The target is a cyanobacterial inosine-5'-monophosphate dehydrogenase.

Target sequence: MSNSSPTVQECMTTDPIAVKPLDLIETVIQLLEKHRISGLPVVDDQNYVVGVVTEADLLIRESPLQPPLHFTFLGSIIYFESPSHFHEQIKKSLGMLVQDVMTAKPVTTTPETSLVDAAQIMRDKKVNRLPVLDQTQALIGILTRHDLICALKPQVFGQSES

Starting minibinder: SFEERRKRLRSRVEFLEKGSDESFSEEYKMLIKSTKEELEKAKSEEELRIIKTIIDLLMLYYRIKKRNQ

Computed backbone of the complex, before any changes:
């Protein structure tokens, strides 16, 4: 009891990088690579979360066993015919909108949620991040699986006898 | 400059080329090679931007594949 459970607010990333539904997929790719992050919340003009887009949504995937040889990208099958054909197909896909690729109605959490409960949500819903919403449902942060590790460090440090 | 950006992108695609061992498909290796060729042919900012984004996608795939090894 005296060992109060740490909360999402204590370990979340504030002012998270976000994108809009009408942004291009090209923008998402650039942000994920530039900032070395694996997912972004999608917000409307009022800062309400409408989706999440992740590196898994953007991954070019090879066919492991099937001829004819192909890749998948953004839900499309791209058959390998020539390098210039592949580049043109990718160029067309880069013009897709975030809203056409994102996971709508994402699982979210609140700043008051305990980290234990947030971890359980991530396990149960099979997600690696939770947008954090305030009482008005506006985005105020993001909590990732990595942030849960950060919360353990303060507990270990606070138990030191030195 | 344009040529400095090309040089940085060349370094990134060469990294992918060297790092793509036998666990990567021949098709992936062909895409890296073709992207490097298109990089050397690029003459406009739009072309370079698109090639950069393709390199970013190939890098994303590379990192995920190495992470799972």

None of these binders has been made or assayed, so all structures and effects on binding are computed predictions.

The first variant changes R49W and R63M in the binder's third helix, and is predicted to bind far worse. Both arginines form salt bridges in the starting design, R49 with the target's E26 and R63 with its E33. The variant cannot be placed reliably on the target, so its contacts are unknown. Losing two charge pairs at once is a plausible cause, and the starting sequence remains the working design.

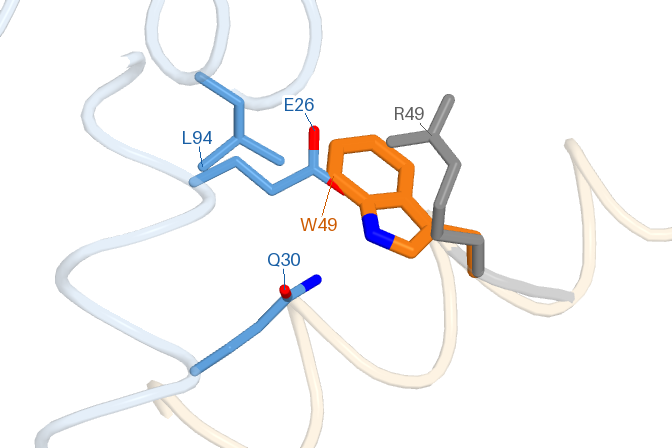
R49W near the target's E26, Q30 and L94, with the variant laid onto the earlier pose (old side chain gray, new one orange, target residues blue). These views use one predicted model apiece and draw its polar contacts as dashes; the description keeps to bonds found in a majority of the models.

With I51T and L60I, predicted binding is far better. Binder position 51 makes no consistent contact as either residue. At binder position 60, leucine rests against the target's E55 and L58, whereas isoleucine meets its I29, L32 and E33. The branched side chain may sit better against that partly hydrophobic stretch of helix, although an indirect effect of T51 cannot be excluded. Both changes enter the working design.

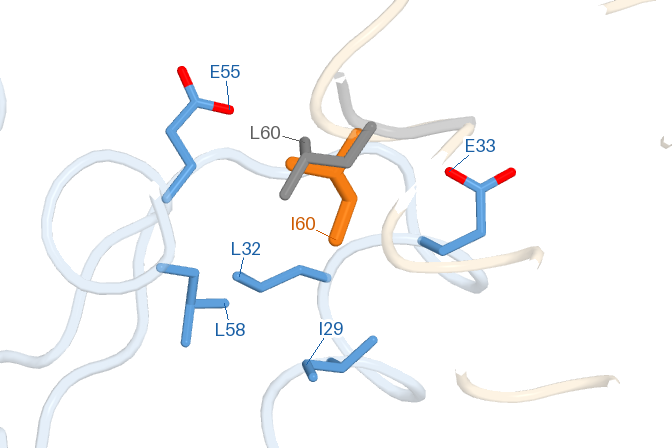
L60I with the target's I29, L32, E33, E55 and L58.

E27M together with D56A is predicted to bind better. The binder's D56 sits close to the target's E33, acid against acid, and alanine keeps the contact without the repulsion. In the second helix, the binder's E27 touches the target's L69, while methionine lies against its E62. Removing two negative charges near target glutamates probably helps, though their shares cannot be separated. Both are carried forward.

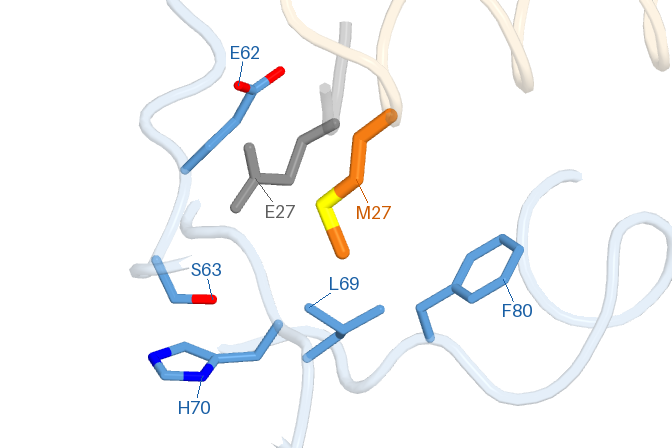
E27M with the target's E62, S63, L69, H70 and F80.

Next come M27L and Y61T, and the prediction is worse binding. The new leucine keeps contact with the target's E62 and adds F71 and F80. The binder's Y61, however, leans on the target's I60, and threonine only grazes L59 and I60 there. The short side chain at 61 is the likelier culprit, and the working design stays as it is.

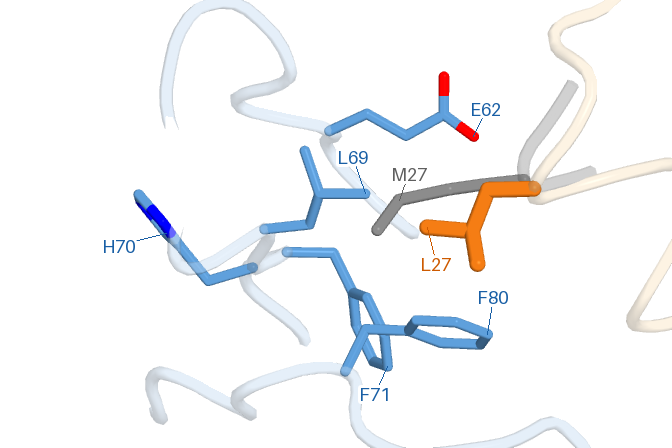
M27L with the target's E62, L69, H70, F71 and F80.

The pair L31F and A56V is expected to bind far worse and is dropped. The binder's L31 nestles against the target's F86 and H87, and its A56 against E33. No trustworthy pose emerges for the variant. Both changes add bulk at existing contacts, so crowding is possible, and valine also suits a helix less well than alanine.

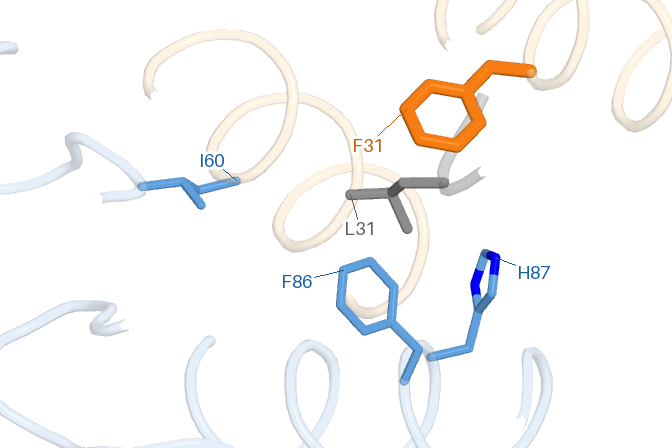
L31F near the target's I60, F86 and H87, with the variant laid onto the earlier pose.

M30F with L57Y leaves predicted binding about the same. Phenylalanine touches the target's F80 just as methionine does. Tyrosine keeps the leucine's contacts with the target's I29 and F73, and adds L58, including a hydrogen bond to its backbone. Meanwhile the binder's I54 loses the target's I90, so gains and losses may cancel. Neither change is kept.

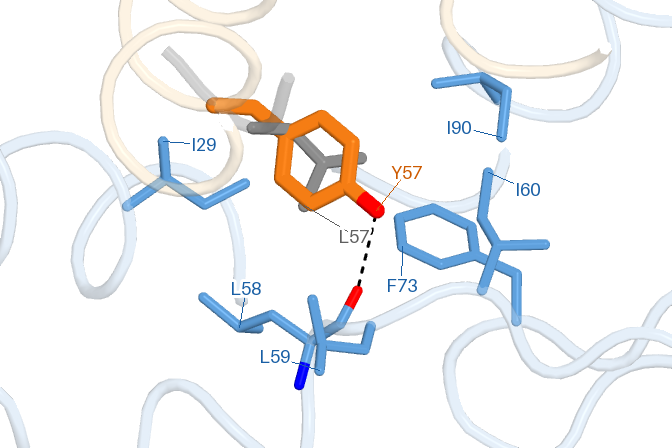
L57Y with the target's I29, L58, L59, I60, F73 and I90.

A variant carrying E38N and R49L is predicted to bind worse. The binder's E38 lies against the target's H87, which the shorter asparagine hardly reaches. Leucine at 49 still touches the target's E26 but cannot pair with its charge. Either loss could matter, and the working design retains both original residues.

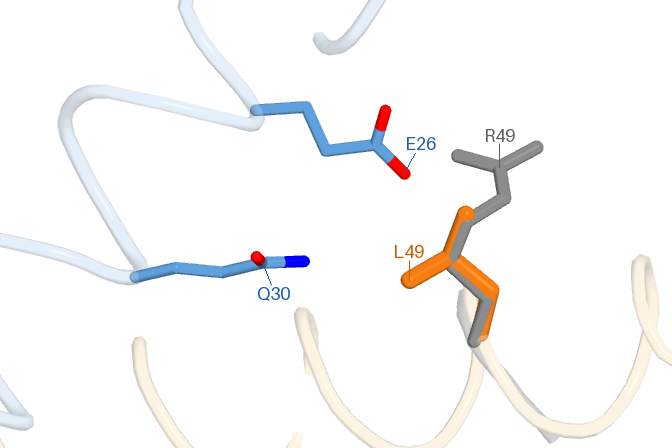
R49L with the target's E26 and Q30.

For M27F and I50T, there is no clear change in predicted binding. Methionine contacts the target's E62, while phenylalanine also spreads over its I60, F71 and F86 and hydrogen bonds to E62 through its own backbone. Threonine at 50 meets the target's K91 as isoleucine does. The broader contact brings no net benefit, and the pair is not adopted.

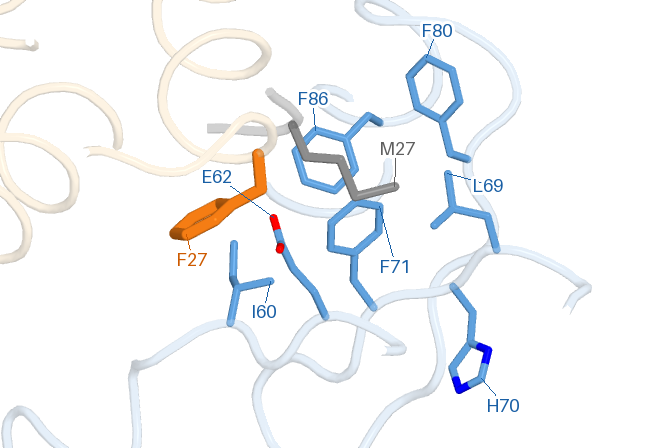
M27F with the target's I60, E62, L69, H70, F71, F80 and F86.

Combining I50E and L57F makes predicted binding far worse. Glutamate stays against the target's K91 without forming a salt bridge. Phenylalanine adds the target's L58 and I60 to the I29 and F73 that leucine touches. These contacts do not explain the drop, though an unpaired charge or an awkwardly fitting ring might. Both are discarded.

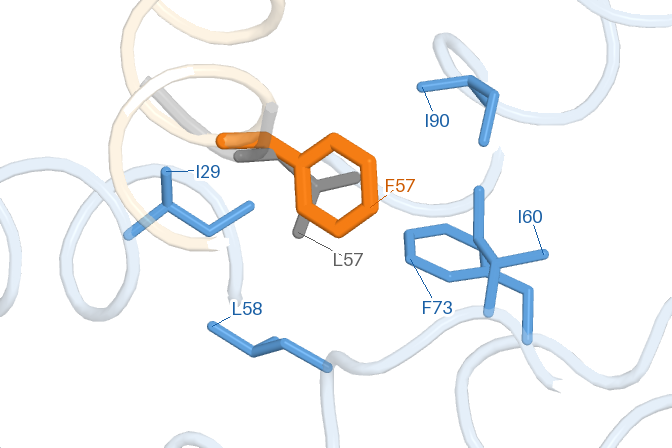
L57F with the target's I29, L58, I60, F73 and I90.

A56Y plus R67P is predicted to bind far worse. Tyrosine reaches beyond the target's E33 to I29 and hydrogen bonds to E55, but proline gives up the salt bridge from the binder's R67 to that same E55. The binder's T53 also loses its hydrogen bonds to the target's E26 and Q30. The large ring may displace the helix, and proline may disrupt its end. The working design is unchanged.

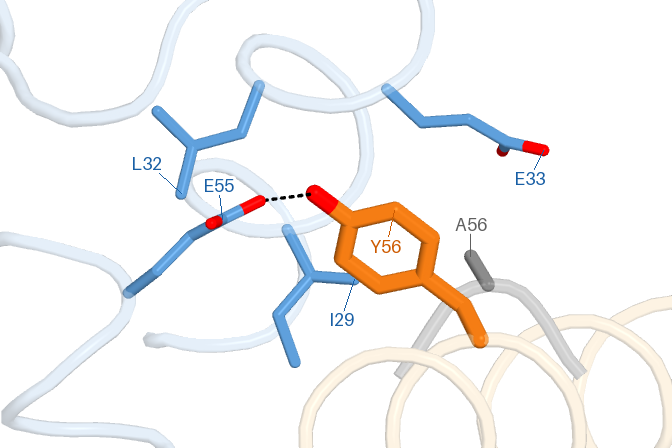
A56Y with the target's I29, L32, E33 and E55.

Changing Y61N and I64V gives better predicted binding. Where tyrosine rests on the target's I60, asparagine hydrogen bonds to the backbone of its L58 and I60 and touches L59. Valine preserves the isoleucine's contacts with the target's E55 and L59. An amide can both donate and accept hydrogen bonds, which may explain why it suits this exposed backbone when threonine scarcely engages it. The valine could contribute too, and both join the working design.

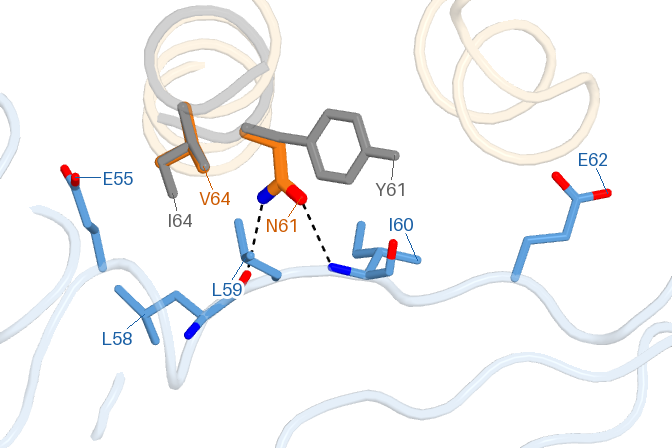
Y61N and I64V with the target's E55, L58, L59, I60 and E62.

On this background, L57F with V64I is predicted to bind far worse and is set aside. Position 64 keeps the same partners. Phenylalanine adds the target's I60 and I90 to the leucine's I29, L58 and F73, while the binder's I54 loses the target's K91. Since isoleucine at 64 served in earlier working designs, suspicion falls mainly on the ring at 57.

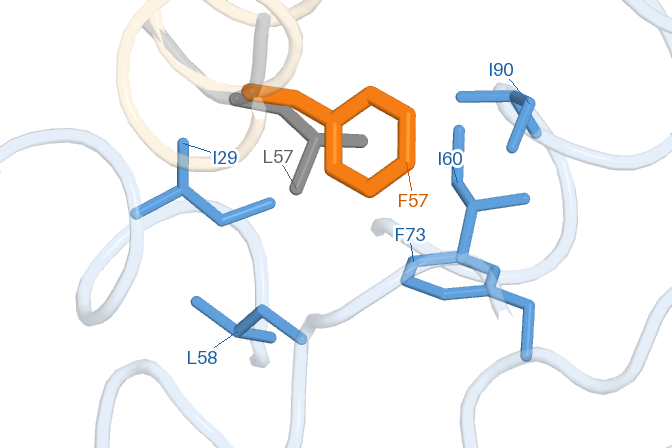
L57F among the target's I29, L58, I60, F73 and I90.

L31Y and L57M together are expected to bind worse. Tyrosine keeps the target's F86 and picks up I60, but abandons H87 and I90. Methionine trades the target's L58 for I60 and I90. The binder's M27 also loses the target's F71 and F86, suggesting that the changes unsettle neighbouring side chains. Both leucines stay.

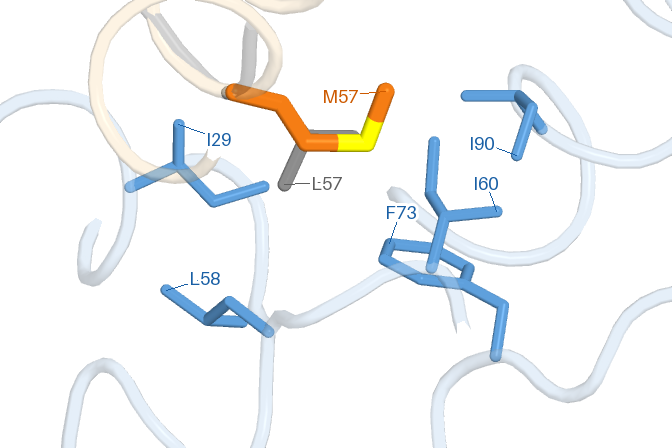
L57M with the target's I29, L58, I60, F73 and I90.

Predicted binding is essentially unchanged by R12K and M30I. Lysine in the first helix fails to maintain the arginine's salt bridge to the target's E33, while isoleucine adds the target's P83 to the contact with F80. Either that bridge matters little or the new contact offsets its loss. The pair is not carried forward.

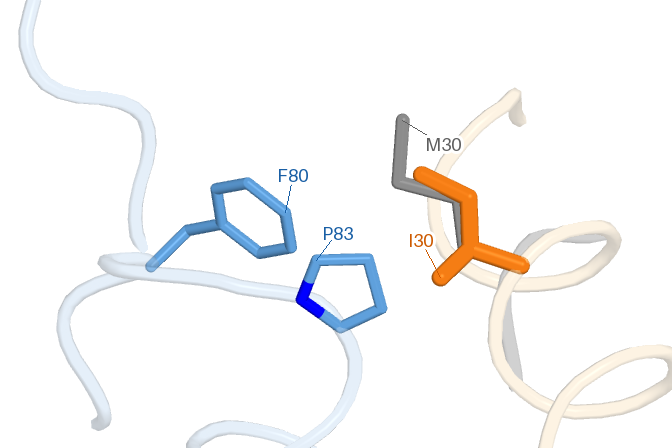
M30I with the target's F80 and P83.

S25E with M27L is predicted to bind about as well as the working design. In the binder's loop, serine hydrogen bonds to the target's E62. Glutamate bonds to that residue's backbone but brings a like charge close. Leucine covers much the same patch as methionine, exchanging the target's H70 for L69. This apparent tolerance fits the idea that Y61T caused the earlier decline, but neither change is kept.

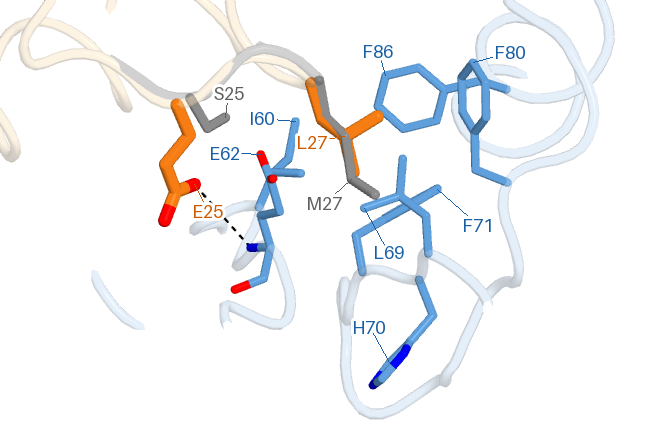
M27L and S25E with the target's I60, E62, L69, H70, F71, F80 and F86.

The changes E37K and T53I make little difference to predicted binding. Binder position 37 has no lasting contact either way. Isoleucine loses the threonine's hydrogen bonds to the target's E26 and Q30 but touches both, along with I29 and L94. The binder's R63 swaps its salt bridge with the target's E33 for backbone hydrogen bonds to L32 and I37. These look like even trades, and the working design stands.

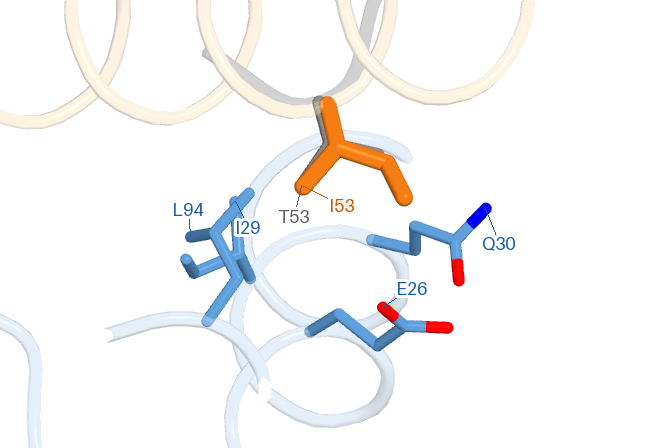
T53I with the target's E26, I29, Q30 and L94.

Pairing R12E with L57Y yields far worse predicted binding. Glutamate loses the salt bridge to the target's E33 and might be repelled by it. Tyrosine again hydrogen bonds to the target's L58 backbone, but the binder's L31 loses H87 and I90, and its M27 loses F86. Because tyrosine was tolerated alongside M30F, the charge reversal or the altered background may be responsible. Neither change is adopted.

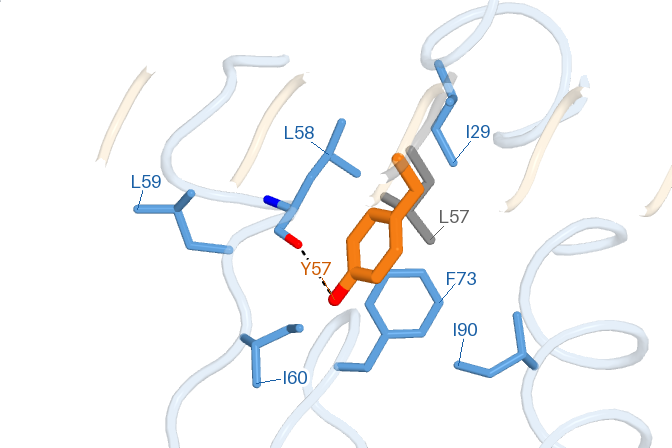
L57Y among the target's I29, L58, L59, I60, F73 and I90.

R49I with L57F is predicted to bind far worse and is also dropped. Isoleucine merely brushes the target's E26 and Q30, where arginine makes a salt bridge. Phenylalanine gains the target's I60 and I90 but loses L58, and the binder's L31 and S34 both lose the target's H87. The ring may be pushing the second helix away, compounding the missing charge pair.

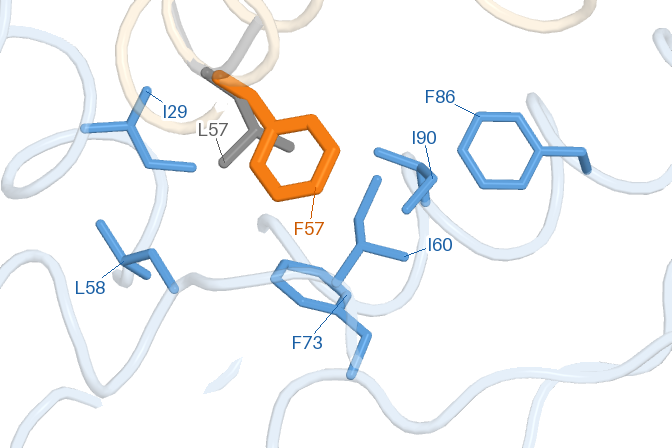
L57F with the target's I29, L58, I60, F73, F86 and I90.

The best design overall carries E27M, I51T, D56A, L60I, Y61N and I64V, and is predicted to bind far better than the start, with a confidently modelled interface.

Final sequence: SFEERRKRLRSRVEFLEKGSDESFSEMYKMLIKSTKEELEKAKSEEELRITKTIIALLMINYRVKKRNQ

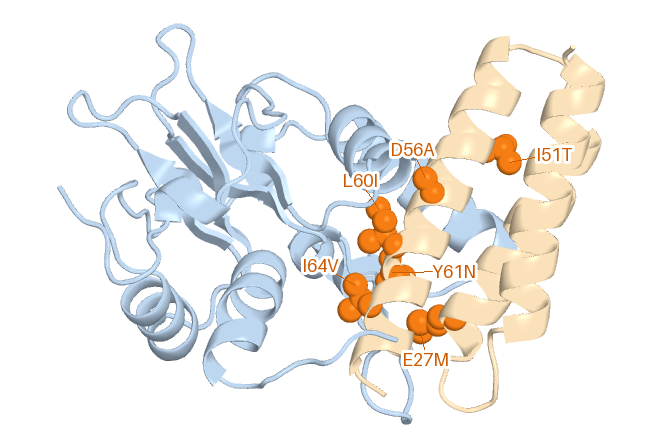
The final complex, with the target pale blue, the binder pale orange and the changed side chains as orange spheres.

For this target, the predictions favor a hydrophobic core of moderately sized side chains. The binder's L57 meets the target's I29, L58 and F73, its I60 meets I29 and L32, and its L31 and I54 cover H87 and I90. Binder positions 27 and 30, facing the aromatic patch around the target's F80, appear to accept several hydrophobic shapes. Position 56 does best with a small, uncharged residue beside the target's E33, and 61 with an asparagine that can reach the target's backbone. Around this core, binder arginines at 12, 49, 63 and 67 pair with target glutamates, and the case for keeping R49 is the most consistent.

The predictions discourage phenylalanine at 57, aromatic rings at 31, bulk or negative charge at 56, and proline at 67, with the caution that each was judged alongside a second change. Extra contacts alone do not reliably improve predicted binding, especially when neighbouring residues lose theirs.